Nanobody replacements against an LprI family lysozyme inhibitor

The target, a lysozyme inhibitor LprI family protein from Enterobacterales, or possibly one domain of it: MSVKHRGKSMLFLVLFSALWLQQGRAASFDCAQAHTEDEVAVCHTPALNDLDVQMATEYRLLRGLVAMGQAGNMVDDQRQWLVARRRCGNQEACLLTRYRERLHQLNDVYQGLDRPR

The starting nanobody (VHH): QVQLQESGGGLVQPGGSLRLSCTASESLSSLFLVGWYRQISGKERELVARILIKYGLTDYSDSVKGRFTITRDNTKNTVYLQMNSLKRGDTAVYYCNAKPVDGPSSDSIWGQGTQVTVSS

Backbone model:
Amino acid sequence: MSVKHRGKSMLFLVLFSALWLQQGRAASFDCAQAHTEDEVAVCHTPALNDLDVQMATEYRLLRGLVAMGQAGNMVDDQRQWLVARRRCGNQEACLLTRYRERLHQLNDVYQGLDRPR
Amino acid sequence: QVQLQESGGGLVQPGGSLRLSCTASESLSSLFLVGWYRQISGKERELVARILIKYGLTDYSDSVKGRFTITRDNTKNTVYLQMNSLKRGDTAVYYCNAKPVDGPSSDSIWGQGTQVTVSS
């Protein structure tokens, strides 16, 4: 039985490979397909990535909570907002402002939903 | 720059009705949210009713639910507040507020206000 078995080297390679899990993954788009300045900035800036995950999650949930006709309005608003985000380029302050504004808008939609008394 | 003009305030007896109007200087489609606020003398300004322009979704304070109705007319660039069953406690200056679709929430727009007085 060889003590020089490859298990030790394979263990180190597996550990390094597992540690290279994708970082800066956005929830609203695939970072492997990011090619505009705003998308690249979102993927590489932890604060922006966190806001994108929050925004995408709230958007997705609200689309399921609103009436069928309102879901179309939410899709249209999301598309318009993505155009506004793209216009920020890679400017972090601009991008942060856009995400915070969108989160406020999503909250306004939620507050407009008919809630039990 | 969008401007808001309120109208329709006045003196009315308890149990009466008034309709307030808030006319925007541009298309309502540039606005995300329009709301009516009121300031009762000696108190802070409070939300009365609001409408998400594109969605048509509305929200009301508890004190006006069932008595007040907010609506919009996109062809007239106007948001209305129908106020029914008015009470003396509804006496206030009523302000229209709008948040643009594009821009920070801190850049919301206020009208100059219209007085509503409920008195016998």
């Amino acid at each position: 039985m060889s003590v020089k078995h490859r298990g030790k080297s394979m263990l180190f390679l597996v550990l390094f490979s597992a540690l290279w899990l994708q970082q800066g993954r956005a929830a609203s788009f695939d970072c492997a397909q990011a090619h505009t300045e705003d998308e690249v900035a979102v993927c590489h800036t932890p604060a922006l990535n966190d806001l994108d995950v929050q925004m995408a999650t709230e958007y997705r949930l609200l689309r399921g909570l609103v009436a069928m006709g309102q879901a179309g309005n939410m899709v249209d608003d999301q598309r318009q907002w993505l155009v506004a985000r793209r216009r920020c380029g890679n400017q972090e302050a601009c991008l942060l402002t856009r995400y915070r504004e969108r989160l406020h808008q999503l909250n306004d939609v939620y507050q407009g939903l008919d809630r039990p008394r | 720059q969008v401007q808001l003009q309120e109208s329709g305030g006045g003196l009315v007896q308890p149990g009466g009705s008034l309709r307030l109007s808030c006319t925007a200087s541009e298309s309502l489609s540039s606005l995300f949210l329009v709301g009516w606020y009121r300031q009762i003398s000696g108190k802070e300004r409070e939300l009365v009713a609001r409408i998400l322009i594109k969605y048509g979704l509305t929200d009301y304070s508890d004190s006006v639910k069932g008595r007040f109705t907010i609506t919009r007319d996109n062809t007239k660039n106007t948001v209305y507040l129908q106020m029914n069953s008015l009470k003396r406690g509804d006496t206030a200056v009523y302000y229209c507020n709008a948040k643009p679709v594009d821009g920070p929430s801190s850049d919301s727009i206020w009208g100059q206000g219209t007085q509503v007085t409920v008195s016998s």

The site is mostly helical. Binder CDR2 lies against target Gln70, Asn73, Met74, Asp77, Asp108, Val109 and Gly112, while CDR1 meets target Gln105 and Asp108, and CDR3 reaches target Arg98 and Gln105. Numbering is sequential along each chain and follows no antibody scheme.

All structures and effects on binding here are a model's predictions, plausible perhaps, but not measured. Each variant is made from the template, meaning the best design so far, and is compared with it.

Variant 1. p.Val101Pro/p.Pro104Leu is a large predicted loss. In the template, the backbone of binder Val101 hydrogen-bonds to target Gln105, and binder Pro104 grazes target Glu101. The model cannot place the variant reliably. Proline restricts the backbone and lacks an amide hydrogen, so adding one and removing another may reshape CDR3.

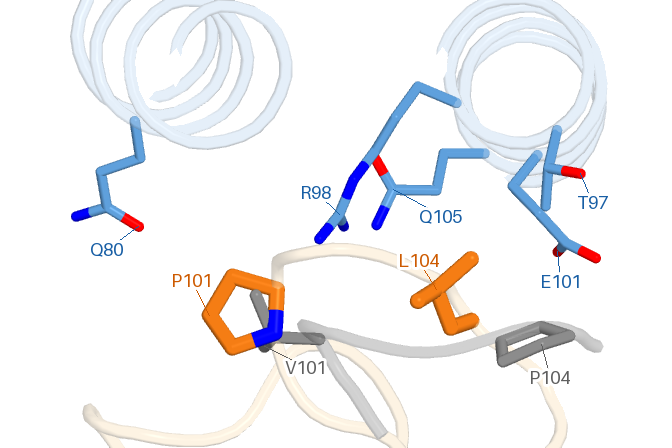
Binder p.Val101Pro/p.Pro104Leu near target Gln80, Glu101 and Gln105, with old side chains gray, new ones orange and target residues blue. These views use one predicted model apiece and draw its polar contacts as dashes; the description keeps to bonds found in a majority of the models.

Variant 2. p.Leu57His/p.Gly103Lys leaves predicted affinity about level and is not kept. Binder His57 rests on target Gly112, as leucine does, and adds target Gln111, while binder position 103 stays marginal. Gains in packing may be offset by losses elsewhere, including the salt bridge from binder Asp102 to target Arg98.

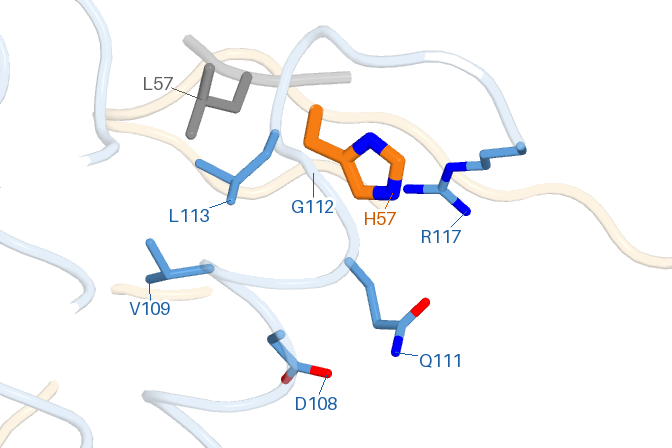
Binder p.Leu57His beside target Val109, Gln111 and Gly112.

Variant 3. With p.Lys54His/p.Ser105Tyr, predicted affinity rises, and this becomes the template. Binder His54 trades lysine's salt bridge with target Asp77 for a hydrogen bond, and its backbone bonds to target Asn73. Where serine only brushes target Glu101 and His104, binder Tyr105 lies against both and hydrogen-bonds to target Asp108. Either replacement, or both, could be responsible.

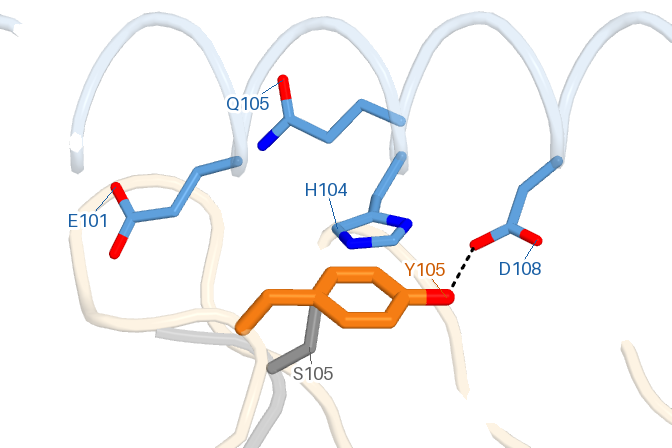
Binder p.Ser105Tyr with target Glu101, His104, Gln105 and Asp108.

Variant 4. p.Tyr55Ile/p.Gly103Ile is far less likely to bind, by the model, which finds no dependable pose. Binder Tyr55 normally nestles among target Gln70, Asn73, Met74 and Val109 and hydrogen-bonds to target Asp77. Isoleucine has neither its ring nor its hydroxyl, a likely cause, although losing the binder's flexible Gly103 may contribute.

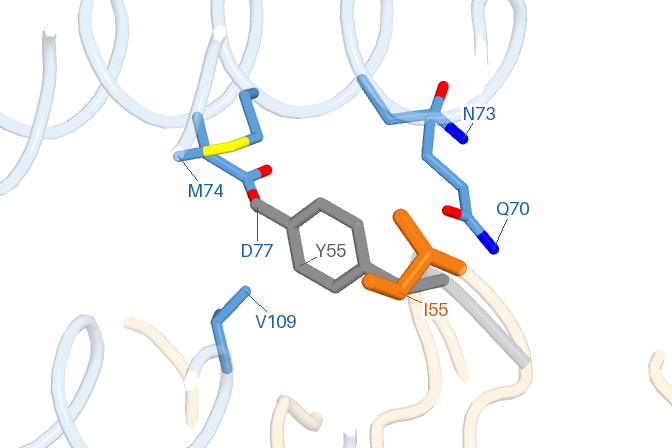
Binder p.Tyr55Ile, overlaid on the template pose, among target Gln70, Met74 and Asp77.

Variant 5. Computed binding goes down sharply with p.Leu52Ile/p.Tyr55His. No trustworthy complex emerges. Histidine may be too short to make binder Tyr55's bond to target Asp77, and isoleucine, branching nearer the backbone, may fit target Asp108 and Val109 less well than binder Leu52.

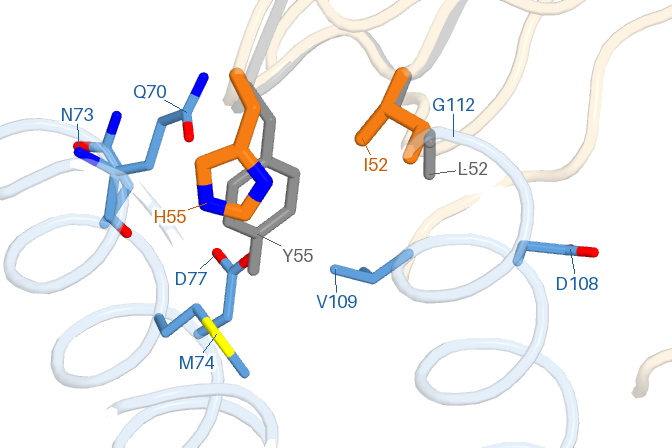
Binder p.Leu52Ile/p.Tyr55His on the template pose, with target Asp77, Asp108 and Val109.

Variant 6. p.Leu33Arg/p.Asp102Asn is computed to be favorable and is carried forward. Binder Arg33 forms a salt bridge with target Asp108, where leucine offers only packing, while binder Arg50 gives up its own bridge to that residue. Binder position 102 just skims target Ala84 before and after. The new charge pair is the more visible explanation, but it is not tested alone.

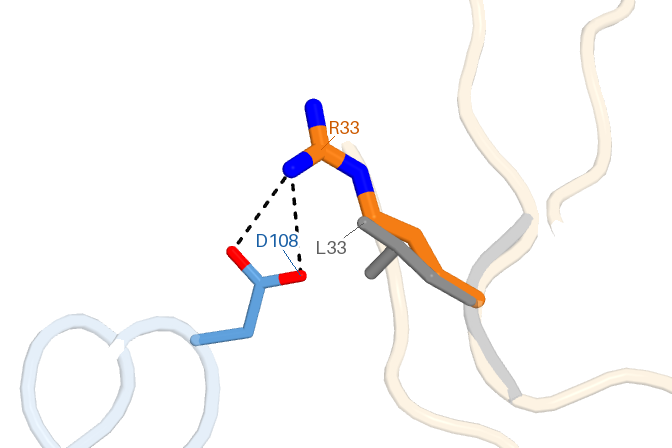
Binder p.Leu33Arg next to target Asp108.

Variant 7. p.Tyr105Gly/p.Ser106Tyr makes little difference to computed binding, so the template stays. Binder Tyr106 takes over Tyr105's packing against target Glu101 and His104, though not its hydrogen bond to target Asp108. This patch seems to accept a ring from either position.

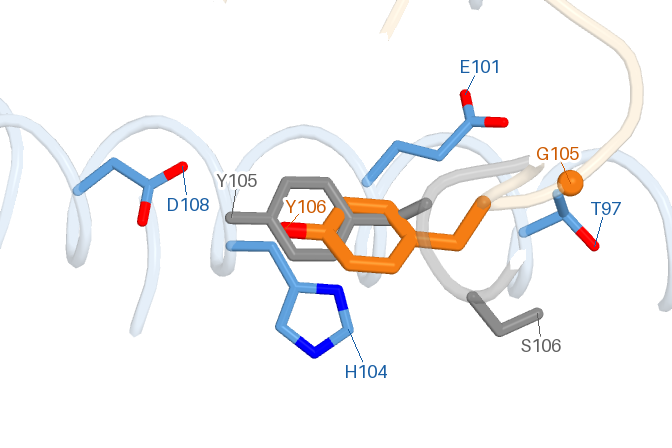
Binder p.Tyr105Gly/p.Ser106Tyr near target Glu101 and His104, with the template laid onto the new pose.

Variant 8. Predicted affinity falls steeply for p.Arg50His/p.Tyr55Phe, and the pose becomes uncertain. Phenylalanine keeps the ring of binder Tyr55 but lacks the hydroxyl for target Asp77. Histidine may not reach the backbone of target Asp108 as binder Arg50 does. The two effects cannot be separated.

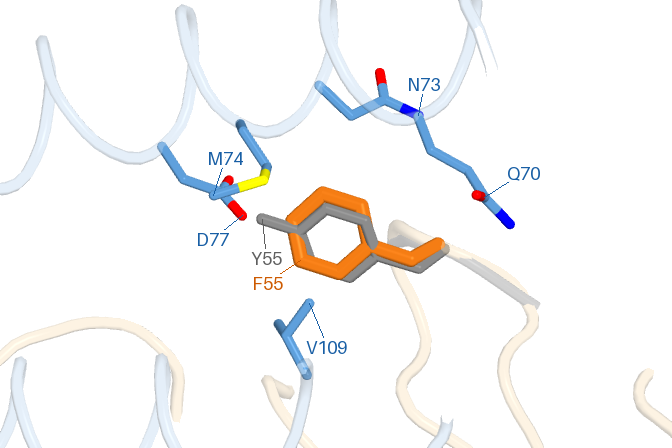
Binder p.Tyr55Phe, set on the template pose, beside target Asn73, Met74 and Asp77.

Variant 9. p.His54Gly/p.Tyr105Ser is a predicted loss. Binder Gly54 loses histidine's hydrogen bonds to target Asn73 and Asp77. Binder Ser105 bonds through its backbone to target Glu101 but gives up the ring's packing and the bond to target Asp108. Both smaller residues probably leave useful surface uncovered.

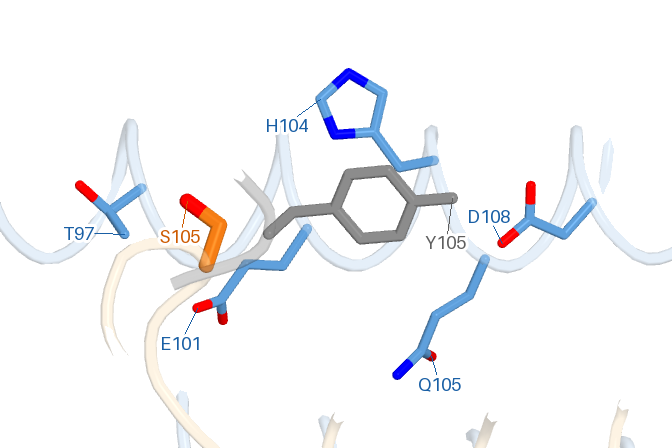
Binder p.Tyr105Ser facing target Glu101, His104 and Asp108.

Variant 10. p.Arg33Leu/p.Tyr55Thr is computed to be strongly unfavorable, with no reliable placement. Leucine cannot make binder Arg33's salt bridge to target Asp108, but earlier templates dock with Leu33. Suspicion therefore falls mainly on binder Thr55, probably too small to span target Gln70, Met74 and Asp77.

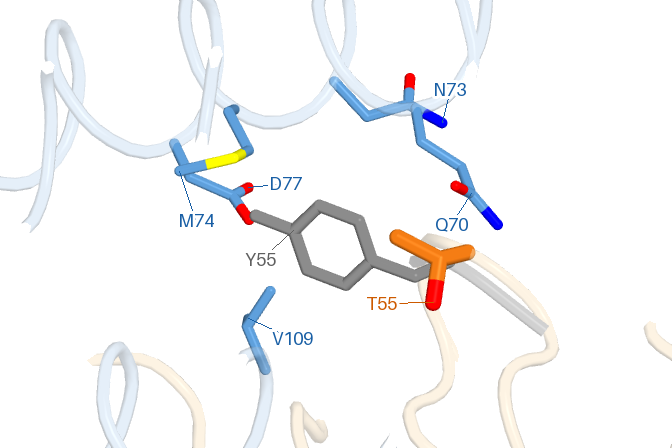
Binder p.Tyr55Thr superposed on the template pose, with target Gln70, Met74 and Asp77.

Variant 11. p.Arg33Glu/p.Leu52Tyr makes binding much less likely, by the model. With no credible pose, the explanation rests on the template: binder Glu33 would put a negative charge beside target Asp108, and binder Tyr52 may crowd the spot where leucine meets target Asp108 and Val109.

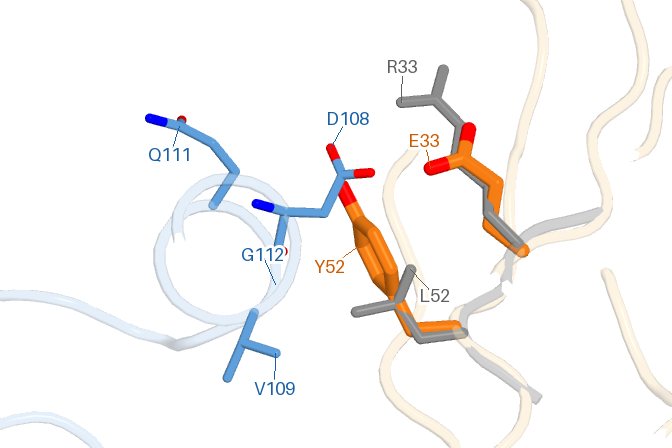
Binder p.Arg33Glu/p.Leu52Tyr on the template pose, near target Asp108 and Val109.

Variant 12. p.Phe32Leu/p.Leu52Ser/p.Leu57Trp/p.Val101Ser brings a large predicted loss and no settled pose. In the template, binder Phe32 and Val101 contact target Gln105, while the two leucines cover target Asp108, Val109 and Gly112. Disrupted packing is plausible, but no single replacement can be blamed.

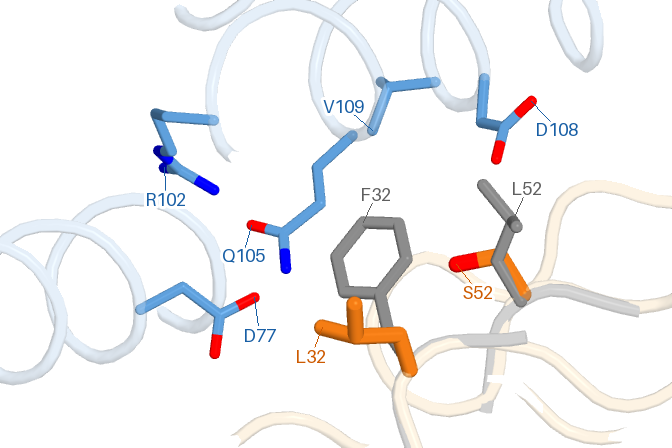
Binder p.Phe32Leu/p.Leu52Ser overlaid on the template pose, with target Gln105, Asp108 and Val109.

Variant 13. p.Val101Ile/p.Gly103Ser/p.Tyr105Gly/p.Ser106Tyr brings a predicted gain and becomes the template. Binder Tyr106 lies across target Glu101, His104, Gln105 and Asp108, hydrogen-bonding to the last. Binder Ile101 meets target Gln80, the backbone of binder Ser103 bonds to target Glu101, and binder Pro104 settles against target Arg98. The tyrosine shift alone is neutral in variant 7, so one or both added replacements appear to matter, perhaps by seating the loop better.

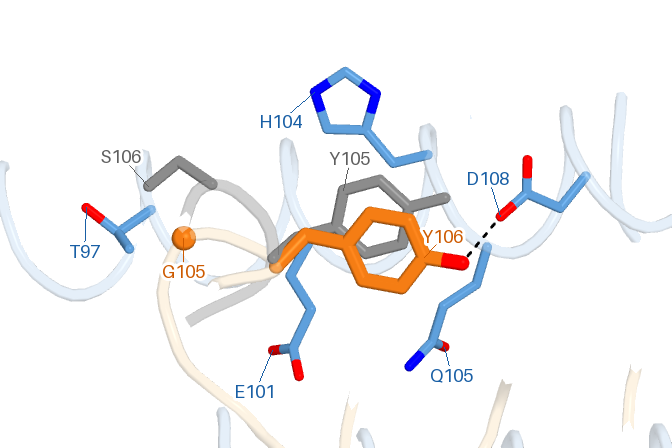
Binder p.Tyr105Gly/p.Ser106Tyr with target Glu101, His104, Gln105 and Asp108, the template laid onto the new pose.

Variant 14. With p.Leu57Trp/p.Gly105Tyr, computed binding goes far down. Binder Trp57 reaches target Gln70 but leaves target Leu113, and binder Tyr105 hardly engages the target. Binder Arg50 loses its bond to the target Asp108 backbone, and binder Leu52 and Pro104 lose packing on target Val109 and Arg98, respectively. The added bulk seems to displace its neighbors.

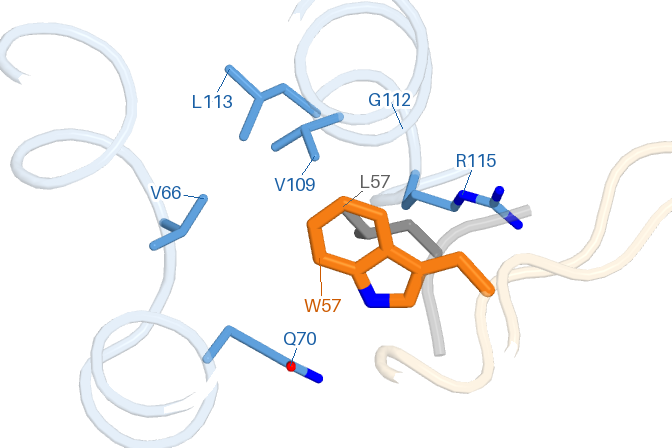
Binder p.Leu57Trp among target Gln70, Val109, Gly112 and Leu113.

Variant 15. p.Phe32Tyr/p.Asp59Glu is computed to be very unfavorable. Binder Tyr32 adds a hydrogen bond to the backbone of target Gln105, and binder position 59 remains peripheral. However, the bonds from binder Arg50 to target Asp108 and from binder Ser103 to target Glu101 disappear. Fitting in the hydroxyl may shift the interface, though the contacts do not fully explain so large a change.

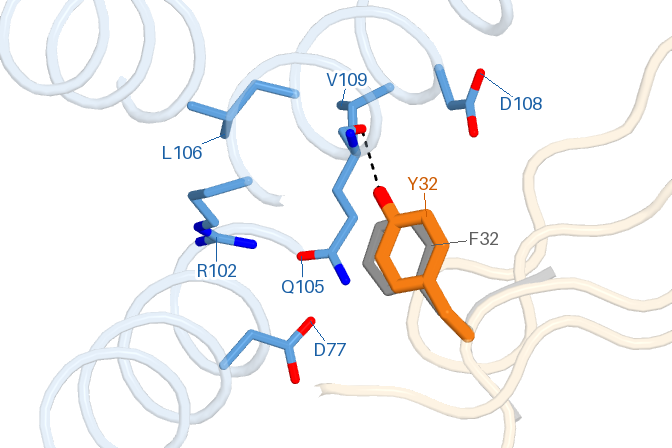
Binder p.Phe32Tyr beside target Gln105, Asp108 and Val109.

Variant 16. For p.Tyr55Trp/p.Asp59Thr/p.Asn102Thr/p.Gly105Arg, predicted affinity falls greatly. Binder Trp55 keeps tyrosine's packing partners and the bond to target Asp77, and adds target Val66. Yet backbone bonds from binder positions 54, 55 and 102 to target Asn73, Gln70 and Glu101, respectively, are lost. The larger ring may nudge CDR2 out of place, although the other replacements, all in faint contact, could share the blame.

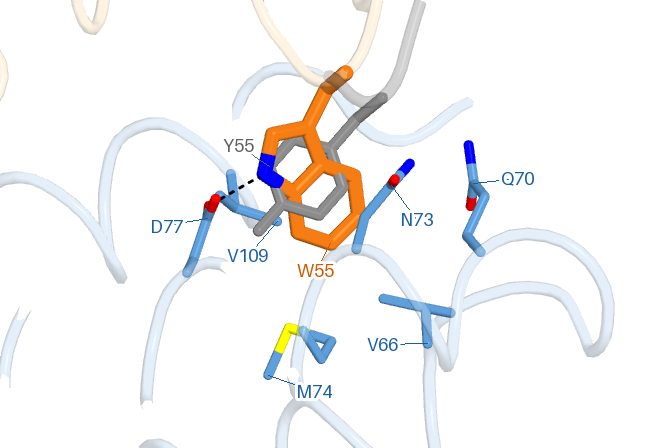
Binder p.Tyr55Trp with target Val66, Gln70, Met74 and Asp77.

Variant 17. p.Phe32Trp/p.Asn102Gly is less likely to bind, by the model. Binder Trp32 extends beyond target Gln105 to Val109 and Asp108, hydrogen-bonding to the aspartate. The backbone bond of binder position 102 moves from target Glu101 to Arg98. Meanwhile, binder Tyr106 loses its bond to target Asp108 and part of its packing, which suggests that the new contacts displace more useful ones.

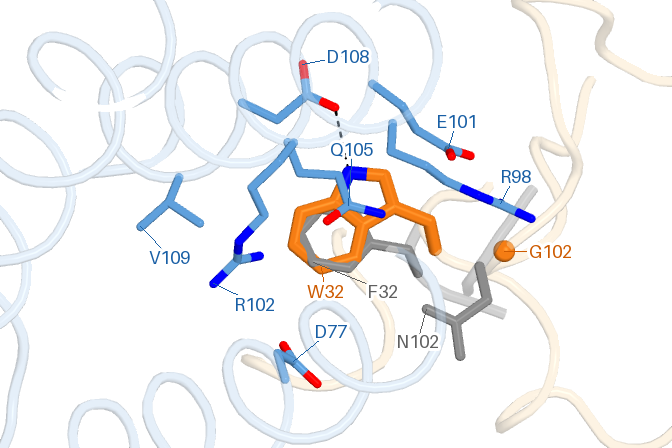
Binder p.Phe32Trp/p.Asn102Gly near target Arg98, Glu101, Gln105 and Asp108.

The best design overall is variant 13, which builds on variants 3 and 6: QVQLQESGGGLVQPGGSLRLSCTASESLSSLFRVGWYRQISGKERELVARILIHYGLTDYSDSVKGRFTITRDNTKNTVYLQMNSLKRGDTAVYYCNAKPINSPGYDSIWGQGTQVTVSS

It differs from the start by p.Leu33Arg/p.Lys54His/p.Val101Ile/p.Asp102Asn/p.Gly103Ser/p.Ser105Gly/p.Ser106Tyr. The predicted gain over the start is large, and the interface is modelled with confidence.

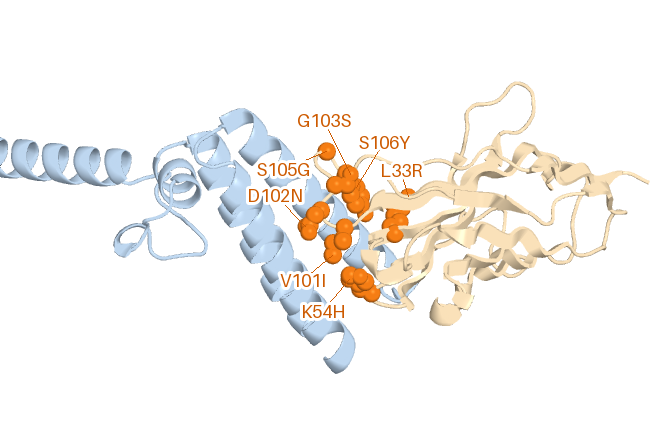
The whole final complex, with the target pale blue, the binder pale orange and side chains that differ from the start as orange spheres.

The predictions favor a binder that surrounds target Asp108 with positive charge and hydrogen-bond donors, here binder Arg33, Arg50 and Tyr106, and meets target Asp77 with binder His54 and Tyr55. Every variant that replaces Tyr55 is a large predicted loss, although each carries other replacements too. Moderately sized hydrophobic side chains appear to suit the surface nearby, with binder Phe32 on target Gln105 and binder Leu52 and Leu57 around target Val109.

In CDR3, the model favors a tyrosine over target Glu101 and His104, best placed at binder position 106 in the company of Ile101, Ser103 and Gly105. Judging from combined replacements, it disfavors an acid at binder position 33, proline at 101, larger rings at 32, 55 or 57, and replacing Arg50 or Leu52. Added contacts tend to bring no predicted gain when they cost the hydrogen bonds that already position the loops.